Q: What is the target, and where is its site?

A: It is a LytR/AlgR family response regulator transcription factor from Peptostreptococcaceae, possibly just one domain. The site spans helices, loops and a short stretch of strand.

Q: The target sequence is: SMIKVLICDDDKIVRDDIANIAKESGYVDYVKKVKDGIEAIEFIKNEKIDLLIIDIDMPYKNGIDSAEEILSIDKDIHIVFVTGFADYSLESFKVHPIDFVVKPFKKEKILDSINIAIDHINSHKIANNNFIEDTL

The starting minibinder is: DLEEIDKALKAIERLAERSDDERVLRFLLFLIFTLLRELSIFHSRNRGDPEAERRYFELPAIAYELIDAIVERIERVRRRRRRRRRRRRRRRR

How are they judged?

A: Structures and outcomes are computed, not measured, with each effect coming from a comparison of modelled interfaces. Each candidate is made from, and compared with, the running best. Replacements are always in the binder, whose second and third helices face the target.

Q: What does Phe33 to Tyr do? This second-helix residue rests on target Ile98, Asp99 and Phe100.

A: Predicted affinity increases greatly, giving a new running best. Tyr33 keeps those contacts, reaches target Phe93 and Pro97, and hydrogen-bonds to the Pro97 backbone. The added hydroxyl probably anchors the ring.

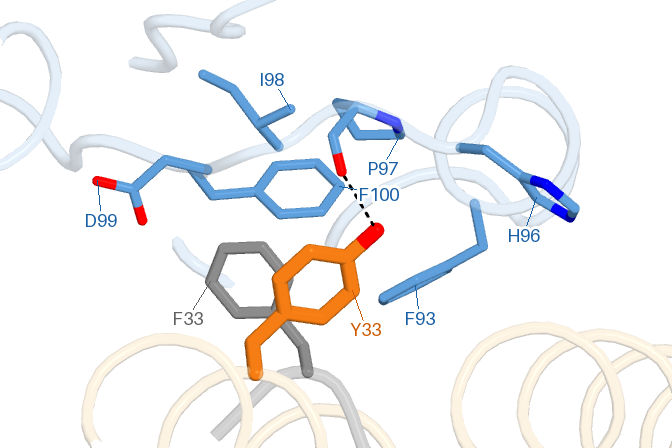
Phe33 to Tyr near target Phe93 and His96 through Phe100, with the old side chain gray, the new orange and target residues blue. Throughout, dashed lines are the polar contacts of just the one model drawn; the text follows the consensus of the predictions, so the two can differ.

Q: Next come Ser44 to Arg, Asp49 to Ser, Pro50 to Glu and Phe57 to Leu. Ser44 grazes target Asp119, third-helix Phe57 touches Ala127, and the others lack steady contacts.

A: The predicted effect is positive, and all four carry forward. Arg44 meets target Asn115 and Leu57 meets Ser123. The fit along that target helix may improve, though no single replacement can be credited.

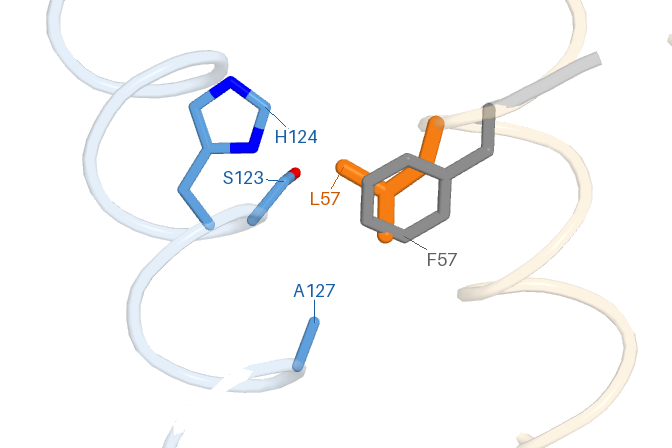
Phe57 to Leu beside target Ser123, His124 and Ala127.

Q: What about Arg26 to Lys, Tyr64 to Thr, Asp68 to Glu and Arg78 to Gly? Arg26 pairs with target Asp87 and bonds to the Tyr88 backbone. Tyr64 and Asp68 contact His96, and Arg78 touches Leu90.

A: They are predicted to destabilize the complex severely and are dropped. No reliable arrangement emerges, so contacts cannot explain why.

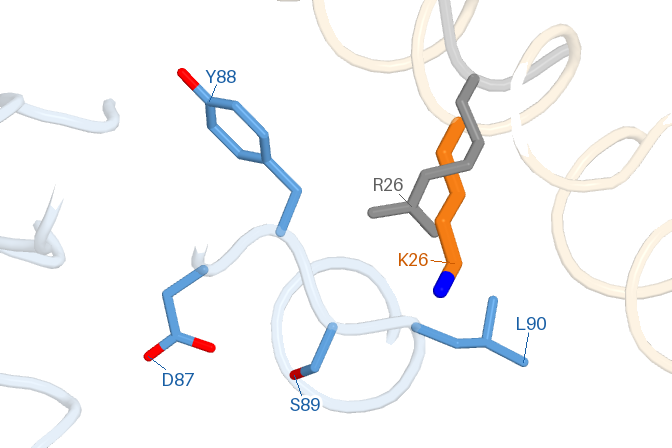
Arg26 to Lys near target Asp87, Tyr88, Ser89 and Leu90.

Q: And Tyr33 to His, Ser40 to Asp, Arg47 to Met and Asp68 to Asn? Tyr33 bonds to target Pro97, Ser40 touches Ile116, loop residue Arg47 brushes Asp119 and Ile126, and Asp68 bonds to His96.

A: Predicted affinity decreases sharply, so the running best stands. The binder's placement is uncertain. Asp40 might repel target Asp119, but that is conjecture.

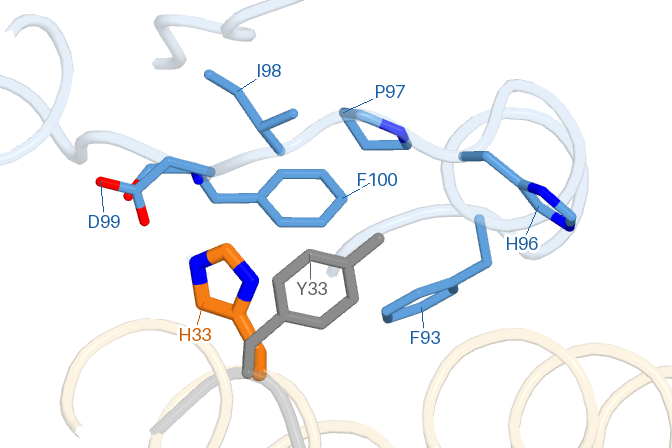
Tyr33 to His, laid onto the earlier pose, near target Phe93 and His96 through Phe100.

Q: In the third helix, what of Pro60 to Val with Tyr64 to Phe? Pro60 has no steady partner, while Tyr64 touches target His96 and bonds to the Pro97 backbone.

A: This pair is predicted to stabilize the complex and is kept. Val60 reaches target His120, Phe64 lies against His96 and Pro97 without the bond, and binder Arg44 gains a salt bridge to Asp119. Removing a proline may also steady the helix.

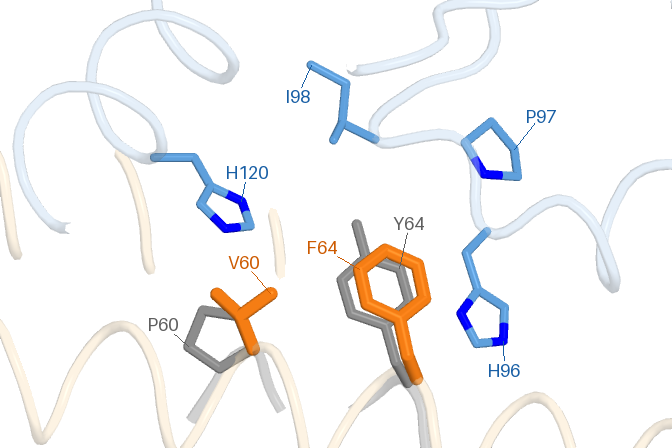
Tyr64 to Phe and Pro60 to Val near target His96, Pro97, Ile98 and His120.

Q: Suppose Arg37 goes to Tyr and Arg44 to Phe. These second-helix arginines form salt bridges with target Asp99 and Asp119, respectively.

A: The predicted effect is negative, and both arginines stay. Tyr37 still touches target Ile116, while Phe44 only skims Asp119. Uncharged rings probably suit these acidic partners less well.

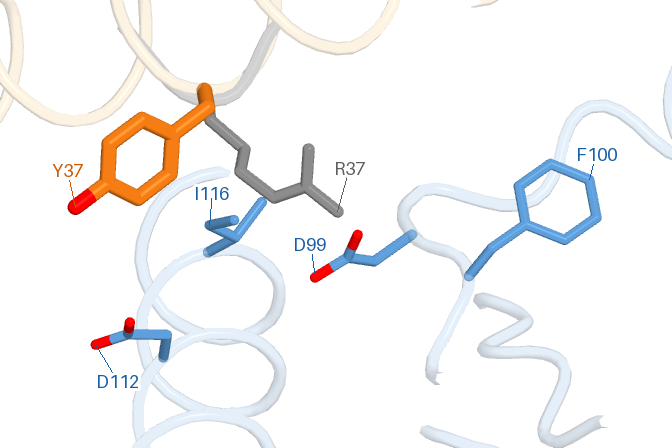
Arg37 to Tyr near target Asp99, Phe100, Asp112 and Ile116.

Q: What about Arg80 to Glu, at a third-helix position without steady target contact?

A: Predicted affinity is essentially unchanged, and Arg80 stays. Glu80 finds no partner either, so charge here probably matters little.

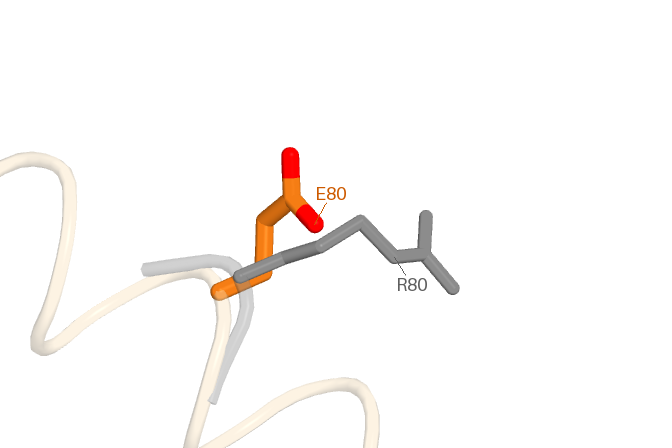
Arg80 to Glu, with no target residue close enough to draw.

Q: And Glu53 to Asp? In the third helix, Glu53 bonds to target Ser123 and touches Ile126.

A: The predicted effect is neutral, so it is not adopted. Asp53 retains both interactions, suggesting the extra length is unnecessary.

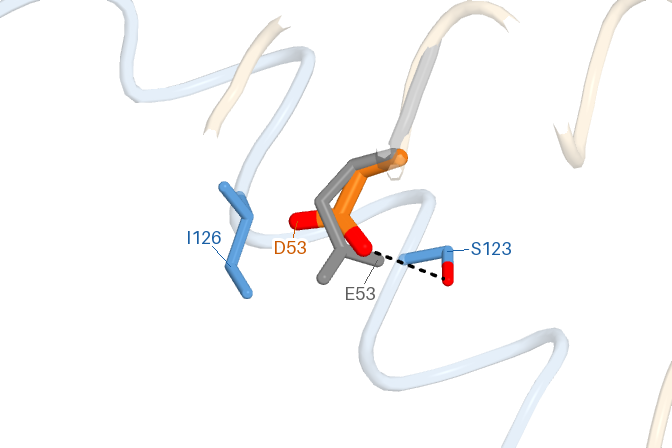
Glu53 to Asp beside target Ser123 and Ile126.

Q: What if Glu53 goes to Ala instead, with Phe30 to His? Second-helix Phe30 leans on target Tyr88.

A: Predicted affinity increases, making this the running best. His30 keeps the Tyr88 contact and adds a hydrogen bond to the target's Ala86 backbone. Ala53 fits against Ser123 and Ile126 without bonding. A polar ring may suit the loop's exposed backbone, though either replacement could be responsible.

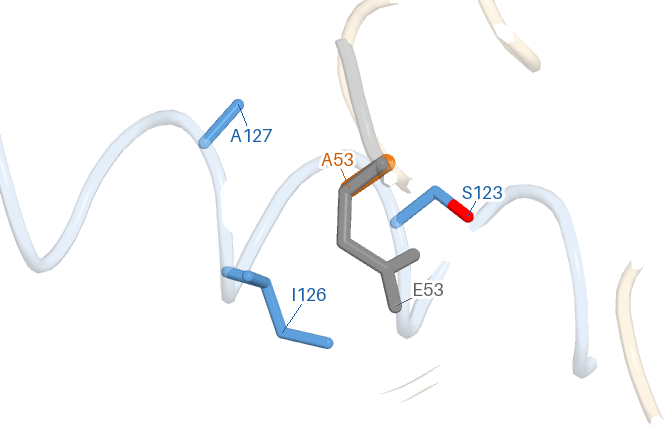
Glu53 to Ala beside target Ser123, Ile126 and Ala127.

Q: How do Tyr33 to Gln and Glu50 to Arg fare? Tyr33 covers target Phe93 and Pro97 through Phe100, and Glu50 now touches Asn130.

A: Predicted affinity holds about level, and neither is kept. Gln33 touches less but preserves the Pro97 bond and Phe100 contact, while Arg50 meets Ala127. That bond may matter more than the ring, although salt bridges gained by binder Arg26 and Arg37 could be compensating.

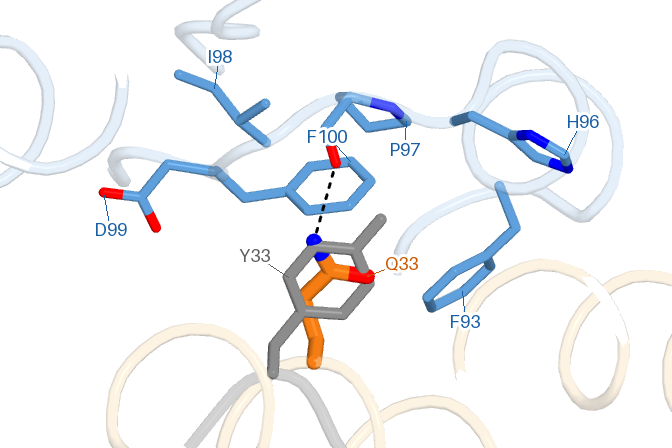
Tyr33 to Gln near target Phe93 and His96 through Phe100.

Q: Consider Leu29 to Trp, Tyr33 to Trp, Ser40 to His and Arg78 to Phe. Leu29 touches target Phe93, Tyr33 bonds to Pro97, Ser40 now bonds to Asp119, and Arg78 touches Leu90.

A: The predicted effect is strongly negative, and the set is discarded. Trp29 spreads across target Tyr88, Leu90 and Phe93, but Trp33 and His40 lose their predecessors' hydrogen bonds, and Phe78 has no steady contact. Binder Arg26 also loses its Tyr88 bond. The bulk may push polar partners apart.

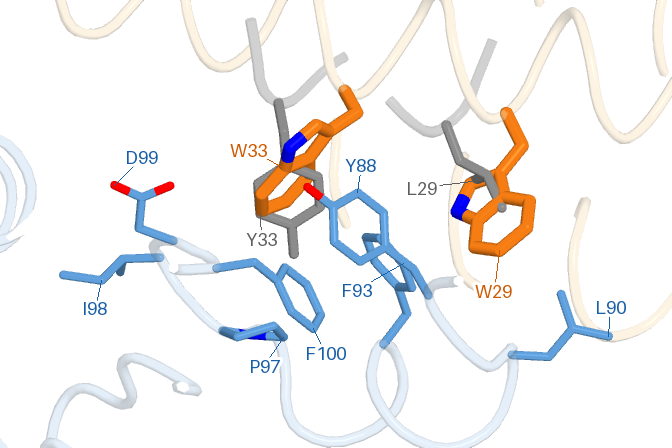
Tyr33 to Trp and Leu29 to Trp near target Tyr88, Leu90, Phe93 and Pro97 through Phe100.

Q: What about Ala53 to Thr and Tyr56 to Gln? Ala53 touches target Ser123 and Ile126, while Tyr56 lies along Asp119, His120 and Ser123, bonding to His120.

A: No clear change in affinity is predicted, so the running best remains. Thr53 keeps the same neighbours, and Gln56 bonds to target Asp119 and Ser123. These bonds may offset the lost ring and binder Arg44's lost salt bridge.

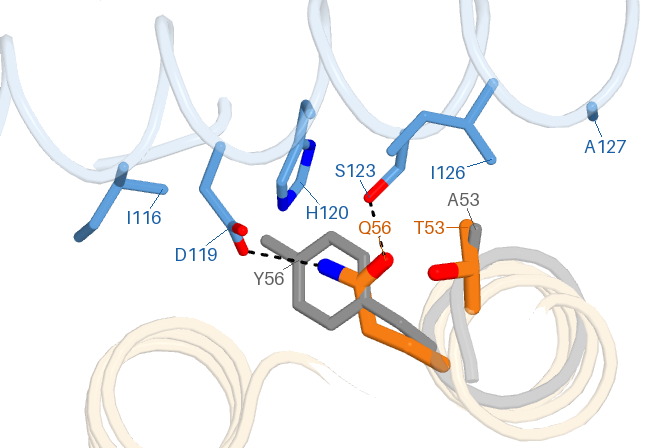
Tyr56 to Gln and Ala53 to Thr near target Asp119, His120, Ser123 and Ile126.

Q: And Leu29 to Arg with Arg54 to Tyr? Leu29 sits against target Phe93, and third-helix Arg54 just brushes Ala127.

A: The pair is predicted to destabilize the complex greatly and is left behind. There is no dependable structure to inspect. A charge at this nonpolar contact with Phe93 is a plausible cause, but it is not isolated.

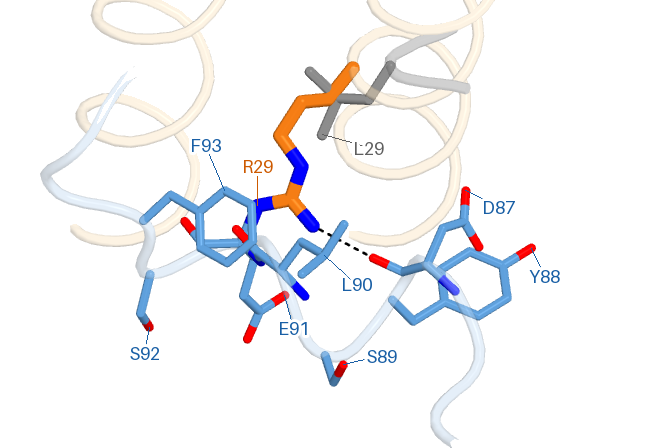
Leu29 to Arg near target Asp87 through Phe93.

Q: What happens with Asp68 to Ser and Arg78 to Asn? In the third helix, Asp68 bonds to target His96 and Arg78 rests on Leu90.

A: The predicted effect is negligible, and neither carries forward. Ser68 still bonds to His96, while Asn78 hardly reaches Leu90. Position 68 apparently does not need a charge.

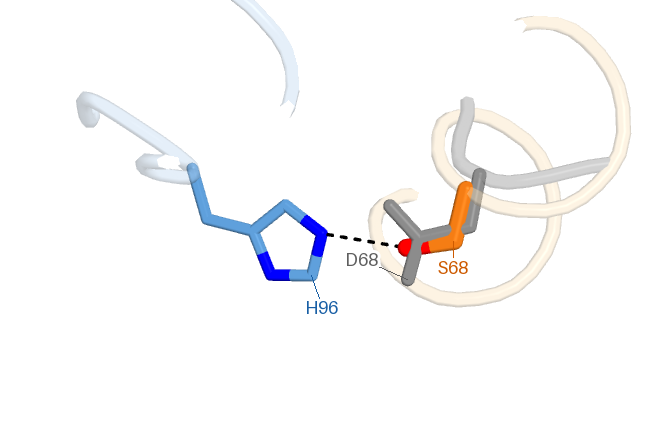
Asp68 to Ser beside target His96.

Q: And His43 to Thr? This second-helix histidine bonds to target Ser123.

A: Predicted affinity stays about the same, and His43 remains. Thr43 touches target Asp119 instead, so the Ser123 bond seems dispensable.

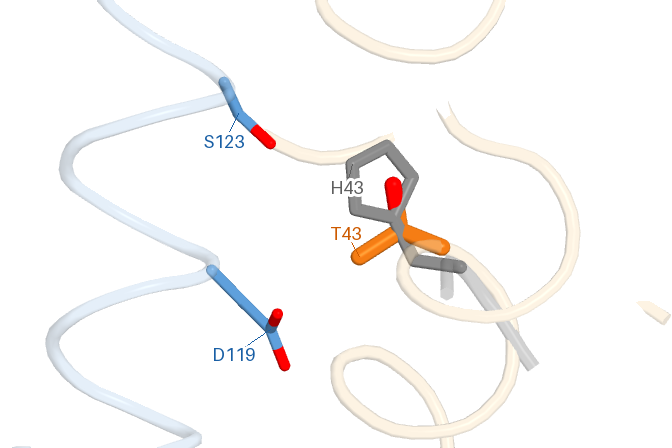
His43 to Thr near target Asp119 and Ser123.

Q: What of Arg26 to Tyr, Leu29 to Ala, Ser40 to His and Arg44 to Trp, all in the second helix? Arg26 bonds to the target's Tyr88 backbone, Leu29 touches Phe93, and Ser40 and Arg44 engage Asp119.

A: Predicted affinity decreases, so these are dropped. Tyr26 keeps the Tyr88 bond, Ala29 still touches Phe93, His40 meets Ile98 and Ile116, and Trp44 contacts Asp112, Asn115 and Asp119. However, both side-chain bonds to Asp119 vanish, as does binder Tyr33's bond to Pro97, which may outweigh the added packing.

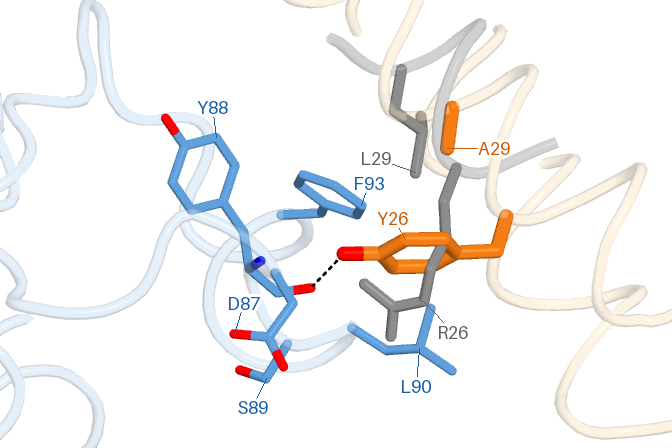
Arg26 to Tyr and Leu29 to Ala near target Asp87 through Leu90 and Phe93.

Q: Which design is best overall?

A: The candidate that adds His30 and Ala53 to the inherited Tyr33, Arg44, Ser49, Glu50, Leu57, Val60 and Phe64. Its predicted affinity is far above the start's, and its interface is confidently modelled.

Its sequence is: DLEEIDKALKAIERLAERSDDERVLRFLLHLIYTLLRELSIFHRRNRGSEEAARRYLELVAIAFELIDAIVERIERVRRRRRRRRRRRRRRRR

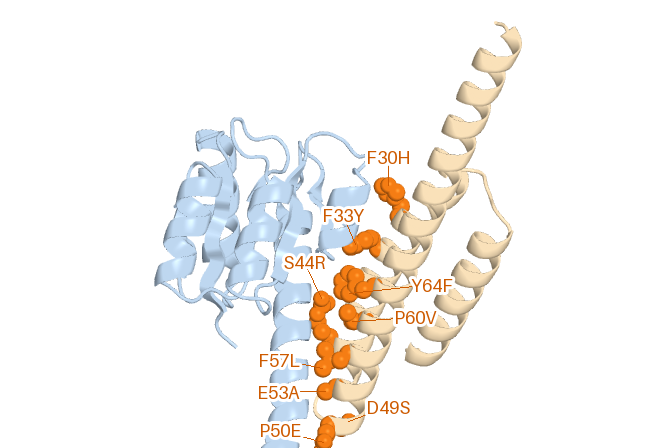
The final complex, with the target pale blue, the binder pale orange and side chains differing from the start as orange spheres.

Q: What does this target want from a binder?

A: The predictions favor a side chain at binder position 33 that bonds to the target's Pro97 backbone, with tyrosine the best supported. They also favor nonpolar Leu29, Val60 and Phe64 against target Phe93, His120 and Pro97, and hydrogen bonds from positions 26, 30 and 68 to Tyr88, Ala86 and His96. Binder Arg37, Ser40 and Arg44 suit the acidic Asp99 and Asp119. Positions 43, 53 and 80 appear tolerant.

Judging from combined replacements, the predictions disfavor charge at binder position 29, tryptophans at 29 and 33, histidine or aspartate at 40, and aromatic rings in place of Arg37 and Arg44.